# Reworking a minibinder on a rubrerythrin-type target: what each mutation does at the interface

The target is a rubrerythrin diiron-binding domain-containing protein from Bacteria, and the sequence here may be only one domain of it. The binder is an 82-residue minibinder.

Target: MIPRETDRVLIALAKIETGLSKVYEKLSAKPYFRTQVKTFWSELAREEMVHAQVFNEIRGKMVSAPSFQLSLDYDLEFLRDFVNKARELVRKVEPDVSEAEAYTLCAQIEGELDEASFIDHIQIQDDVLSRKLARVKADTRKHKMVLVNYARGVK

Starting binder: MSKEIEEEAESLTEKIIIAIATDDDDEYDKAFNEFLKFVKKNIKDSEDRKKALKLAVLMPFDGNEKRKKRKKELLEILEENQ

This is the structural model for those sequences.
Amino acid sequence: MIPRETDRVLIALAKIETGLSKVYEKLSAKPYFRTQVKTFWSELAREEMVHAQVFNEIRGKMVSAPSFQLSLDYDLEFLRDFVNKARELVRKVEPDVSEAEAYTLCAQIEGELDEASFIDHIQIQDDVLSRKLARVKADTRKHKMVLVNYARGVK
Amino acid sequence: MSKEIEEEAESLTEKIIIAIATDDDDEYDKAFNEFLKFVKKNIKDSEDRKKALKLAVLMPFDGNEKRKKRKKELLEILEENQ
């Protein structure tokens, strides 16, 4: 029903987003951050879960709507490297990390995601999903810019 | 609906969820194919088959409450096709 390679790509994309959500959740739970900083991380965690659900919604369409058209042009191993990067980042924020270090580490991975432009490699013939994908791309760029600015401000 | 069908649906959807959570591609392929065979055997209506497949595909990334709701929906589909 779902082509195996296409489903593995969509799963990997969803795992990148849930991995980032876990990083931001852990940062939002650090008791030594100011409330405003913890709220910022919590908002990012929520946004990444919304992003993961976009990729999962595409998977749902593929099994339920036979006329649904999707084209993916991805290197699956490259995506899986990003899944691993997000998992490593969870470990890197497990110890007590400074606010500045957290912004720097997260800015790096969000910047790499923005630069990789994963969303540009998805072709979908569904207007609603296309708009949701455009939002994922815009949010990734926004997250990168905000984190870079915050890292500069607290150095 | 027989208890055996209900238990098999729970077992197969849990295998799918766990396989994705543990990055086990081979186990995911196996579990999905077993679920597909289960759906074809136990659900005669083609639109209901598509709904059942969609429910199982969505479960791995759901929170607990939404996952419970999808499992209930799957059992309702199975009962209606008995």

## The site and the starting contacts

Every structure and every verdict below comes out of computation; nobody has measured any of this binding. "The incumbent" means the best design so far, and each variant is built from it and compared with it.

The target's site is mostly helical surface and strongly basic, with Arg4, Arg8, Lys15, Arg59, Arg80 and Arg87. Among those charges sit nonpolar residues, chiefly Ile11, Ala14 and Val63, with Met1, Ile2 and Pro66 in loops at the edges.

The starting binder meets it with three helices and a loop. At the end of helix 1, Ile20 packs against the target's Ile11. In the loop and helix 2, Asp23, Asp25 and Asp29 form salt bridges with the target's basic residues. Helix 3 runs past the target's Asn56, Arg59, Gly60, Val63 and Ser64, and its Phe61 packs among Ile11, Ala14, Lys15 and Asn56.

## Helix 2: positions 28 and 36

The first variant is Y28F. Tyr28 is in the binder's helix 2, where it hydrogen-bonds to the target's Asp7 and Arg59 and packs against Ile11. In comparison to the starting design, the binder carrying Y28F shows a predicted loss of affinity for the target, so the start remains the incumbent. Phe28 rests against the target's Arg4 instead, and both hydrogen bonds and the Ile11 contact are gone. The likely reason is the missing hydroxyl: phenylalanine keeps the ring but can't make a side-chain hydrogen bond.

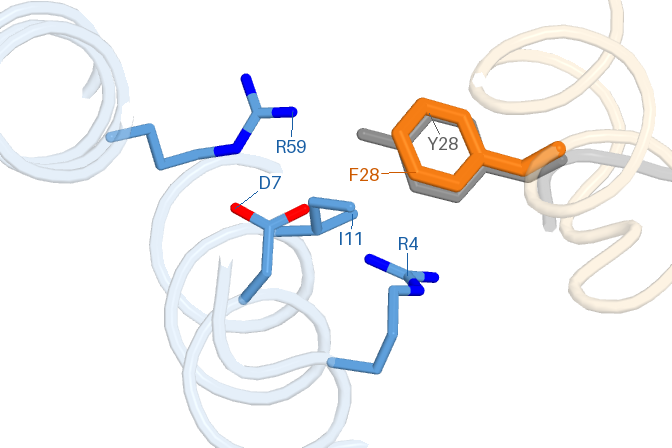
Close-up of Y28F, with the old side chain in gray, the new one in orange and the target's Arg4, Asp7, Ile11 and Arg59 in blue. In every panel, a dashed line is a polar contact in that particular model; only those that persist from model to model count as bonds in the text.

Next is L36E, further along helix 2. Leu36 has no lasting contact with the target, so little is given up by replacing it. Note: L36E is expected to strengthen the complex with the target, and it becomes the new incumbent. Glu36 itself only grazes the target's Met1, while the binder's Asn33 gains a hydrogen bond to the target's Arg4. An acidic residue plausibly suits such a basic surface, though these contacts alone don't fully account for the gain.

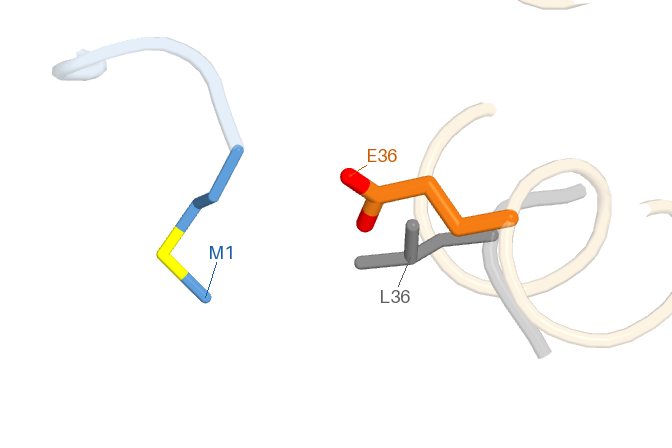
Close-up of L36E, with the target's Met1 drawn.

## Positions 20, 23 and 36

D23W changes the loop between helices 1 and 2. Asp23 makes salt bridges with the target's Lys15 and Arg87. Should D23W be made, recognition of the target is predicted to deteriorate, and the L36E design stays the incumbent. Trp23 does find plenty to touch, packing on the target's Ala12, Lys15, Arg80 and Val83, but Asn33 loses its hydrogen bond to Arg4. The extra packing probably doesn't make up for the lost negative charge opposite two basic residues.

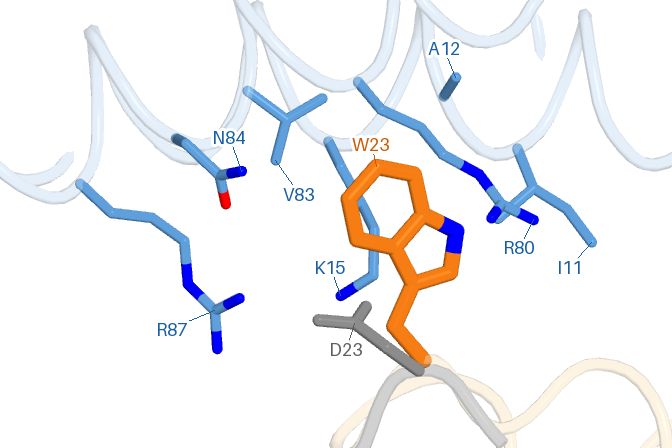
Close-up of D23W, with the target's Ile11, Ala12, Lys15, Arg80, Val83, Asn84 and Arg87 drawn.

I20S goes to the end of helix 1. Ile20 packs on the target's Ile11, and its backbone hydrogen-bonds to Lys15. Predicted binding strength for the I20S variant seems far lower than for the incumbent, which is kept. Ser20 retains the backbone bond to Lys15 but no longer packs on Ile11, and Leu58 in helix 3 loses its own backbone bond to the target's Asn56. The inference is simple: serine is small and polar, a poor partner for an isoleucine.

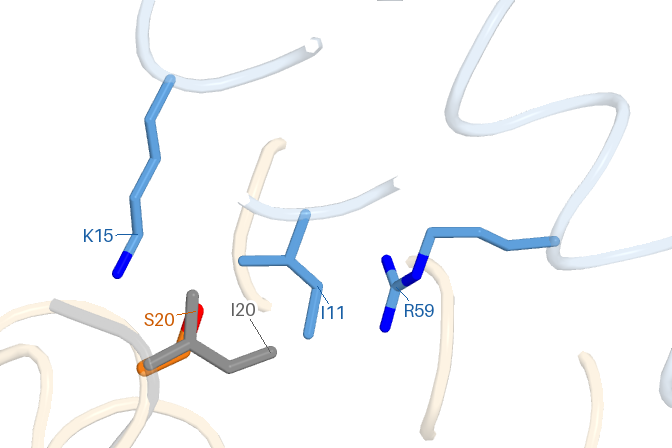
Close-up of I20S, with the target's Ile11, Lys15 and Arg59 drawn.

E36D returns to helix 2 and shortens the acid that the incumbent carries there. Glu36 makes only a light contact with the target's Met1. Probably, E36D leaves the binder binding the target just as tightly, as far as the prediction can tell, so the incumbent doesn't change. Asp36 has no steady contact at all, and Asn33 loses its hydrogen bond to Arg4. Since the charge is the same, the near-tie may mean that charge counts for more here than the exact reach of the side chain.

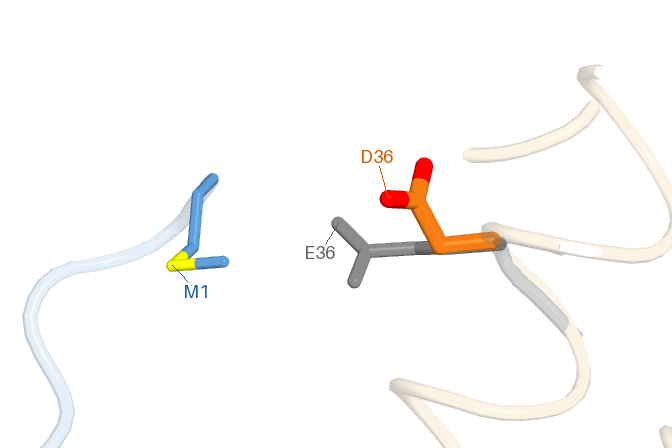
Close-up of E36D, with the target's Met1 drawn.

I20V is a gentler change at the helix 1 position, where Ile20 covers the target's Ile11 and its backbone bonds to Lys15. Scoring I20V suggests poorer predicted binding to the target, and the incumbent stays. Val20 keeps both of those contacts, so a contact list can't show the difference. Valine is one carbon smaller than isoleucine, and a less complete fill against Ile11 is the likeliest explanation.

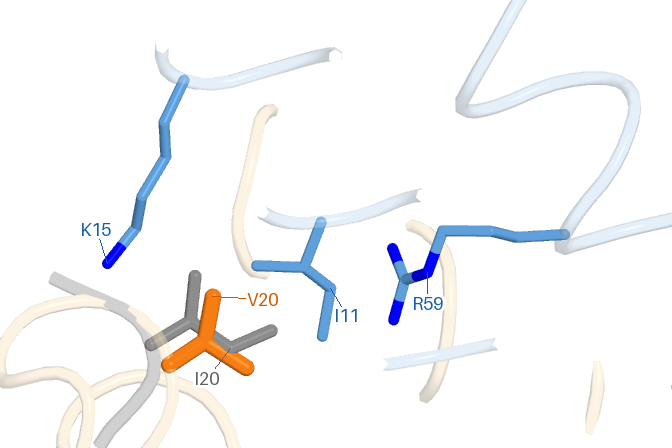
Close-up of I20V, with the target's Ile11, Lys15 and Arg59 drawn.

## Helix 3, and position 32 in helix 2

K50A trims a long, charged side chain near the start of helix 3. In the incumbent, Lys50 packs on the target's Ser64. In comparison to the incumbent, the binder carrying K50A shows no predicted change in affinity for the target, and it isn't carried forward. Ala50 still packs on Ser64. Lysine's charge and length seem to earn little here, which is reasonable given that it has no acidic partner on the target.

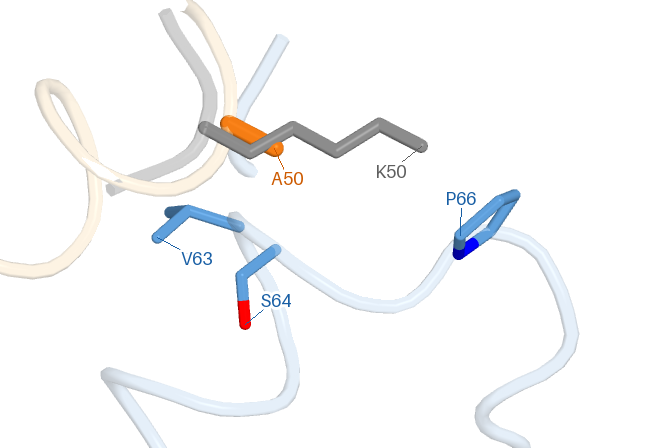
Close-up of K50A, with the target's Val63, Ser64 and Pro66 drawn.

V57K/L58Q changes two adjacent residues of helix 3. Val57 packs on the target's Arg59 and Val63 and makes a backbone hydrogen bond to Arg59; Leu58 packs on Asn56 and makes a backbone bond to it. Note: V57K/L58Q is expected to weaken the complex with the target, and by a wide margin, so the incumbent holds. The model can't settle on a placement for this variant, so there are no new contacts to interpret. A lysine close to the target's Arg59 is a plausible source of repulsion, but with two mutations made together the blame can't be assigned.

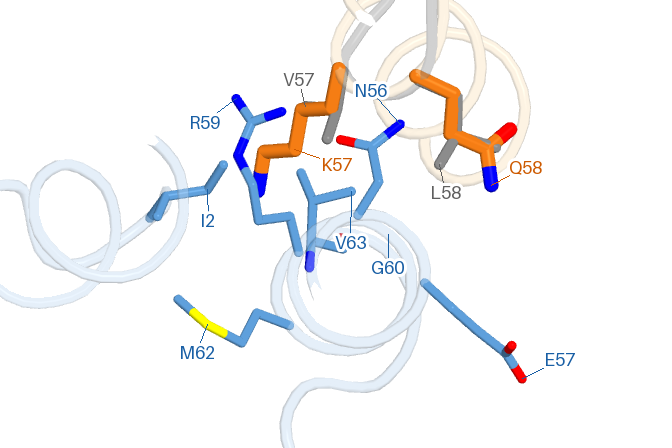
Close-up of V57K/L58Q, laid onto the earlier design's pose, with the target's Ile2, Asn56, Glu57, Arg59, Gly60, Met62 and Val63 drawn.

F32L/K50R pairs a helix 2 mutation with one in helix 3. Phe32 packs on the target's Ile2, and Lys50 on Ser64. Should F32L/K50R be made, recognition of the target is predicted to improve, and this double variant becomes the incumbent. Leu32 packs on both Ile2 and Arg4. Arg50 hydrogen-bonds to the backbone of Ser64 and packs on Ser64 and Pro66. Elsewhere, Glu36 now forms a salt bridge with Arg4, Leu58 packs on Gly60, and Phe61 gains a backbone bond to Gln53. Arginine can offer more hydrogen bonds than lysine, which fits the new contact, but how the two mutations share the gain is unknown.

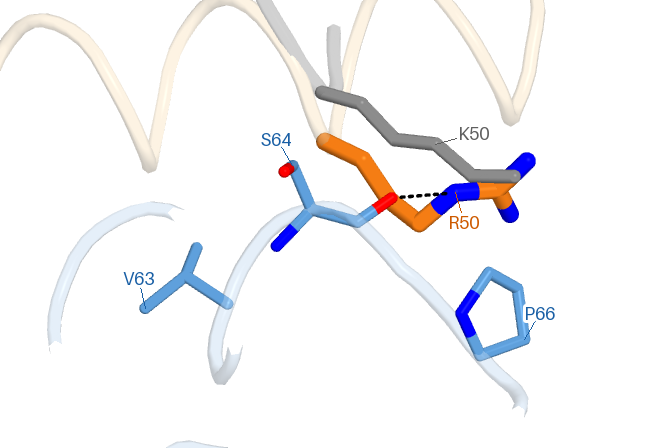
Close-up of K50R, with the target's Val63, Ser64 and Pro66 drawn.

## Positions 20, 53, 23 and 57

I20V comes up again, now on the new incumbent. Ile20 has the same role as before: packing on the target's Ile11, plus a backbone bond to Lys15. Predicted binding strength for the I20V variant seems far lower than for the incumbent, which stays in place. Val20 again keeps both contacts, and Glu36 picks up a hydrogen bond to the backbone of Ile2. Against that, Leu58 loses its backbone bond to Asn56 and Phe61 loses its bond to Gln53. The smaller side chain remains the best guess at a cause, with the losses in helix 3 perhaps adding to it.

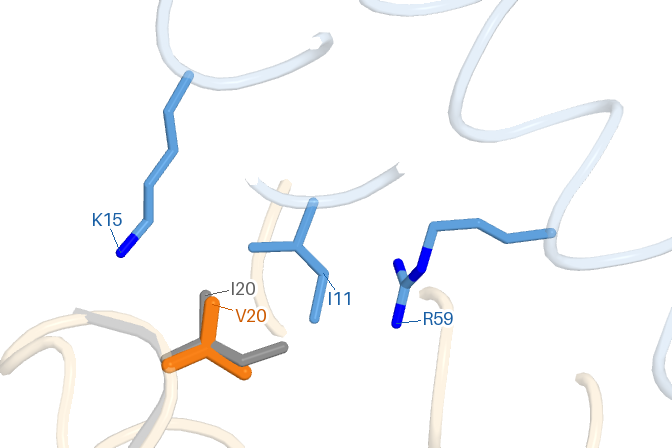
Close-up of I20V in the newer design, with the target's Ile11, Lys15 and Arg59 drawn.

L53F enlarges a nonpolar residue in helix 3. Leu53 packs on the target's Val63. Probably, L53F leaves the binder binding the target just as tightly, by this prediction, and the incumbent is unchanged. Phe53 reaches Met1 as well as Val63, Tyr28 now packs on Asp7, and Glu36 packs on Met1. In exchange, Leu32 lets go of Ile2 and Glu36 loses its salt bridge with Arg4. The gains and losses may simply cancel.

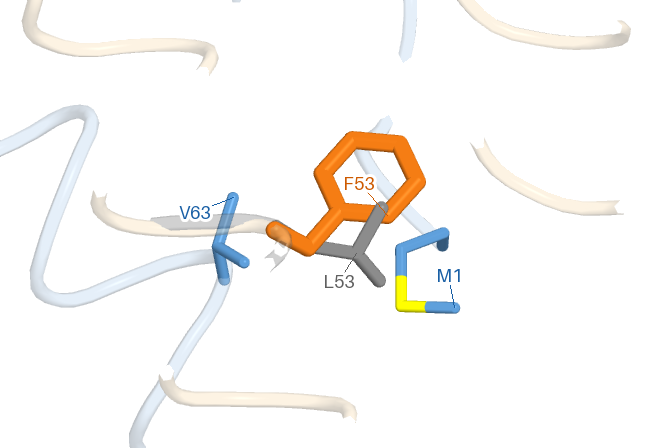
Close-up of L53F, with the target's Met1 and Val63 drawn.

D23Q removes the loop's charge while keeping a polar side chain. Asp23 holds salt bridges with the target's Lys15 and Arg87. Scoring D23Q suggests poorer predicted binding to the target, so the incumbent stays. Gln23 has only a faint contact with Lys15, and Phe61 loses its backbone bond to Gln53. Glutamine is polar but neutral, so it can't form a salt bridge, and that is probably the main cost.

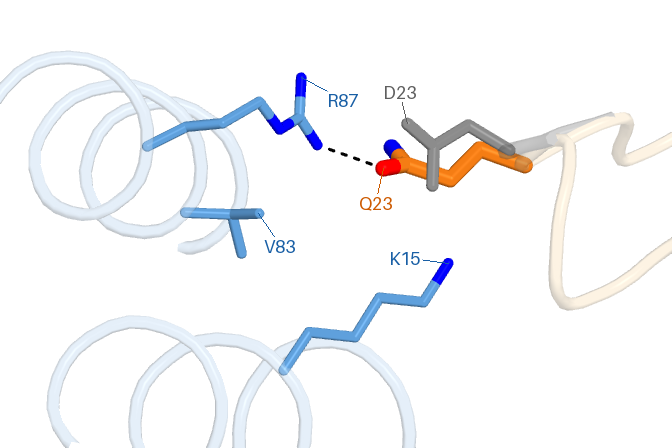
Close-up of D23Q, with the target's Lys15, Val83 and Arg87 drawn.

V57W puts a large aromatic side chain into the middle of helix 3. Val57 packs on the target's Val63 and makes a backbone bond to Arg59. In comparison to the incumbent, the binder carrying V57W shows a large predicted loss of affinity for the target, and it is dropped. Trp57 keeps the backbone bond and packs on Met1, Ile2, Asp7, Arg59 and Val63, a much longer list than valine's. Meanwhile Leu32 loses Ile2, and Arg50 loses Pro66. Tryptophan is probably too bulky here, buying its own contacts at its neighbors' expense.

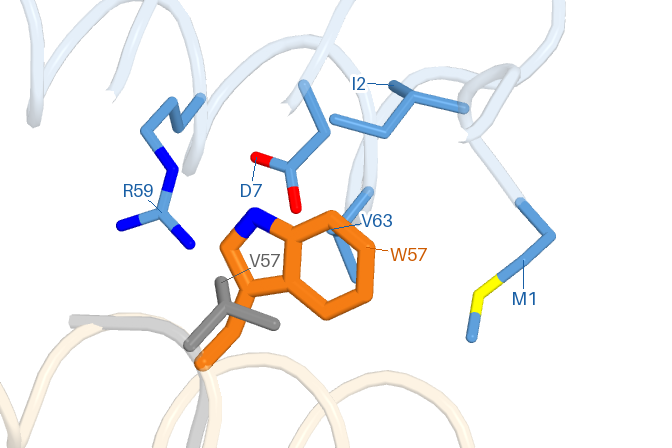
Close-up of V57W, with the target's Met1, Ile2, Asp7, Arg59 and Val63 drawn.

## Positions 32, 61 and 20

L32K/F61L changes helix 2 and helix 3 together. Leu32 packs on the target's Ile2 and Arg4. Phe61 packs on Ile11, Ala14, Lys15 and Asn56 and has a backbone bond to Gln53. Note: L32K/F61L is expected to weaken the complex with the target, so the incumbent is kept. Lys32 forms a salt bridge with Asp7. Leu61 still packs on Ile11, Ala14 and Asn56 and adds Arg59, but loses Lys15 and the bond to Gln53. Asn33 and Glu36 both lose their contacts with Arg4, and Arg50 no longer packs on Ser64. A positive charge at position 32 is a doubtful fit beside Arg4, and leucine is smaller than phenylalanine, but the pair can't be separated.

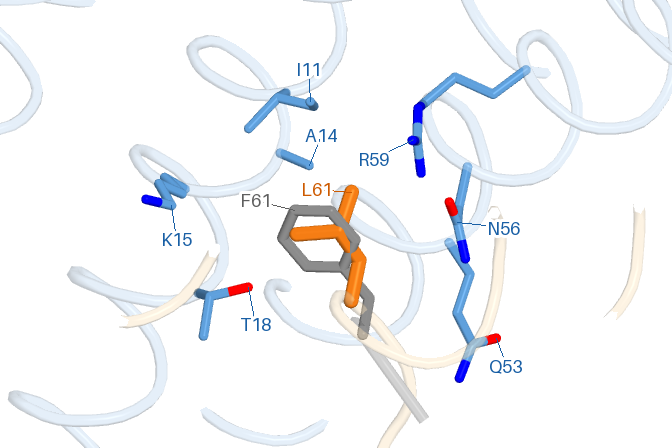
Close-up of F61L, with the target's Ile11, Ala14, Lys15, Thr18, Gln53, Asn56 and Arg59 drawn.

L32E tries the opposite charge at position 32, this time alone. Leu32 packs on the target's Ile2 and Arg4. Should L32E be made, recognition of the target is predicted to deteriorate, and the incumbent remains. Glu32 does form a salt bridge with Arg4 and packs on Met1, as do Glu36 and Leu53. But Glu36 gives up its own salt bridge with Arg4, Lys54 loses Ser64, and Leu58 loses Gly60. The new acid seems to replace an existing charge pair rather than add one, and the nonpolar contact with Ile2 is lost.

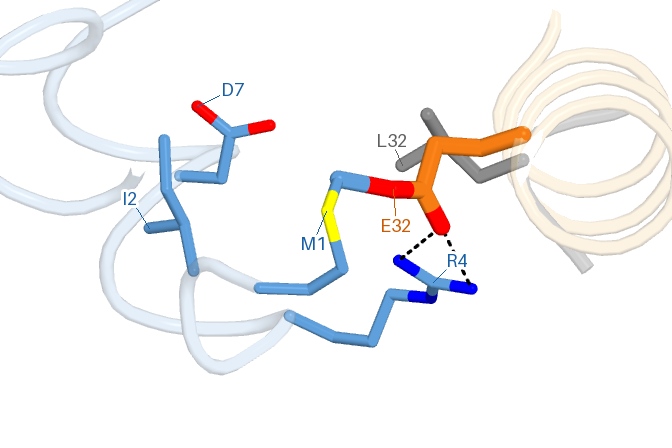
Close-up of L32E, with the target's Met1, Ile2, Arg4 and Asp7 drawn.

I20T is another substitution at the end of helix 1, where Ile20 packs on the target's Ile11 and its backbone bonds to Lys15. Predicted binding strength for the I20T variant seems far lower than for the incumbent, which stays. Thr20 keeps both contacts, and Glu36 gains a hydrogen bond to the backbone of Ile2. In helix 3, though, Val57 loses Val63, and the backbone bonds from Leu58 to Asn56 and from Phe61 to Gln53 disappear. Threonine is both smaller and more polar than isoleucine, which likely makes it a weaker cover for Ile11.

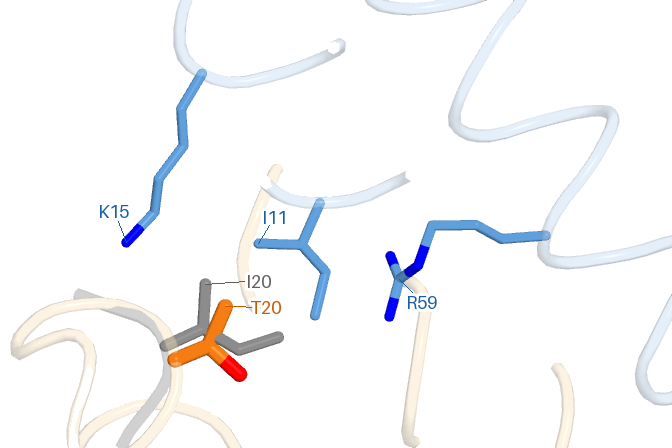
Close-up of I20T, with the target's Ile11, Lys15 and Arg59 drawn.

## The far part of helix 3: positions 57, 58 and 62

L58Q takes one half of the earlier V57K/L58Q pair and tests it alone. Leu58 packs on the target's Asn56 and Gly60 and makes a backbone bond to Asn56. Probably, L58Q leaves the binder binding the target more tightly, according to the prediction, and it becomes the incumbent. Gln58 keeps all of those contacts, and its side chain adds a hydrogen bond to the backbone of Asn56. A polar side chain plausibly suits this spot better than a greasy one. The result also casts suspicion on V57K in the earlier pair, though that pair was built on an older design.

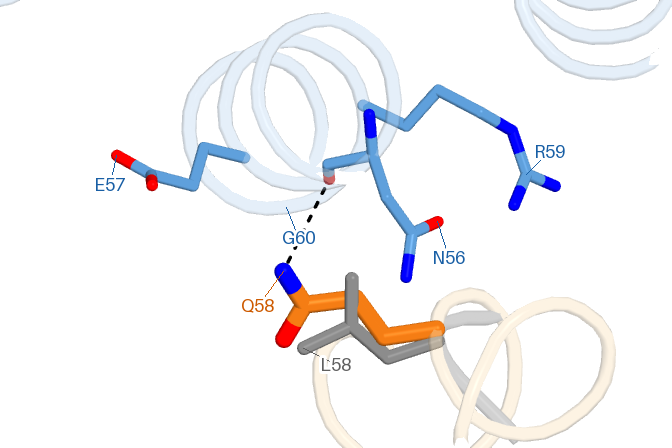
Close-up of L58Q, with the target's Asn56, Glu57, Arg59 and Gly60 drawn.

V57H/D62L changes helix 3 and the loop after it. Val57 packs on the target's Val63 and has a backbone bond to Arg59, while Asp62 only skims Gln53 and Asn56. Scoring V57H/D62L suggests poorer predicted binding to the target, and the incumbent stays. His57 and Leu62 reproduce the contacts of the residues they replace. Elsewhere, Tyr28 gains packing on Asp7 and Leu32 loses Ile2. These contacts don't explain the drop well, and neither mutation can be singled out.

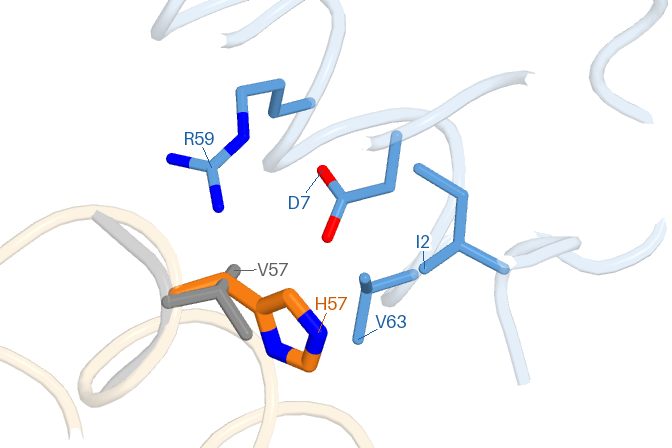
Close-up of V57H, with the target's Ile2, Asp7, Arg59 and Val63 drawn.

V57D/Q58K places an acid and a base side by side in helix 3. Val57 has the same contacts as before, and Gln58 bonds to Asn56 through both backbone and side chain while packing on Asn56 and Gly60. In comparison to the incumbent, the binder carrying V57D/Q58K shows a large predicted loss of affinity for the target, so the incumbent stands. The model again finds no placement it can trust, which leaves no contacts to discuss. A charged residue in place of Val57, facing the nonpolar Val63, is a likely problem, but Q58K may contribute too.

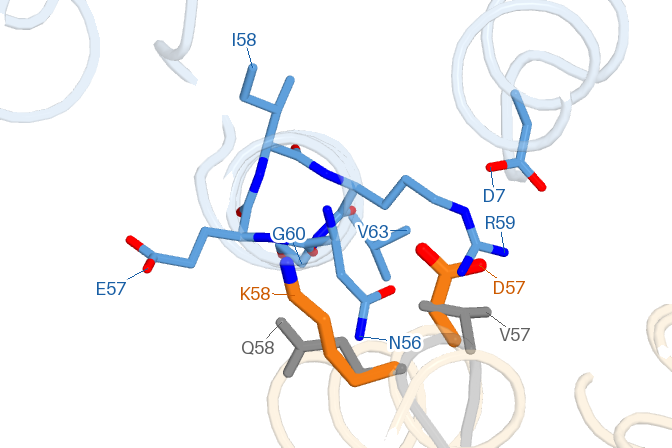
Close-up of V57D/Q58K, laid onto the earlier design's pose, with the target's Asp7, Asn56, Glu57, Ile58, Arg59, Gly60 and Val63 drawn.

The overall best is therefore the L58Q variant, which carries F32L, L36E, K50R and L58Q relative to the start. It is predicted to bind far better than the starting design, with a confidently modelled interface.

Final binder: MSKEIEEEAESLTEKIIIAIATDDDDEYDKALNEFEKFVKKNIKDSEDRRKALKLAVQMPFDGNEKRKKRKKELLEILEENQ

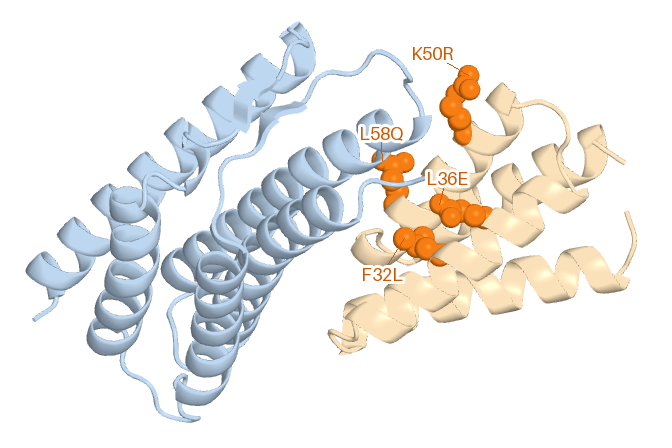
The whole final complex, with the target in pale blue, the binder in pale orange and the side chains that differ from the start as orange spheres.

## What this target wants from a binder

The predictions favor a binder that puts negative charge opposite the target's basic residues and keeps well-fitted nonpolar side chains over Ile11 and Val63.

Position 20 wants isoleucine. Serine, valine and threonine are all predicted to bind worse, even though all three keep the backbone bond to Lys15, so that bond alone isn't enough. Position 23 wants an acid for Lys15 and Arg87; neither a large aromatic nor a neutral polar residue replaces it. Position 28 favors tyrosine over phenylalanine, hydroxyl included. At position 36 glutamate beats leucine, and aspartate does about as well as glutamate.

Position 57 favors valine. Tryptophan alone is predicted to be much worse, and lysine, histidine and aspartate each appear in a losing pair, so avoiding bulk and charge there is sensible, if not fully proven. Position 58 favors glutamine over leucine; lysine was seen only alongside V57D, so its own effect is open.

Leucine at position 32 looks better than glutamate. Its advantage over phenylalanine is tied up with K50R, and the case against lysine with F61L. Likewise, arginine at position 50 is promising but not isolated, and alanine does as well as lysine there. Phe61 is worth keeping for its many contacts, though its only substitution came with L32K. Position 53 accepts leucine or phenylalanine about equally.

Asp25, Asp29, Asn33 and Lys54 also touch the target in the final model, but no variant changes them, so their importance is inferred from contacts alone.

The broader lesson is that a longer contact list doesn't guarantee a better prediction. D23W and V57W both gain packing and both are predicted to lose affinity, so check what a new side chain displaces as well as what it touches.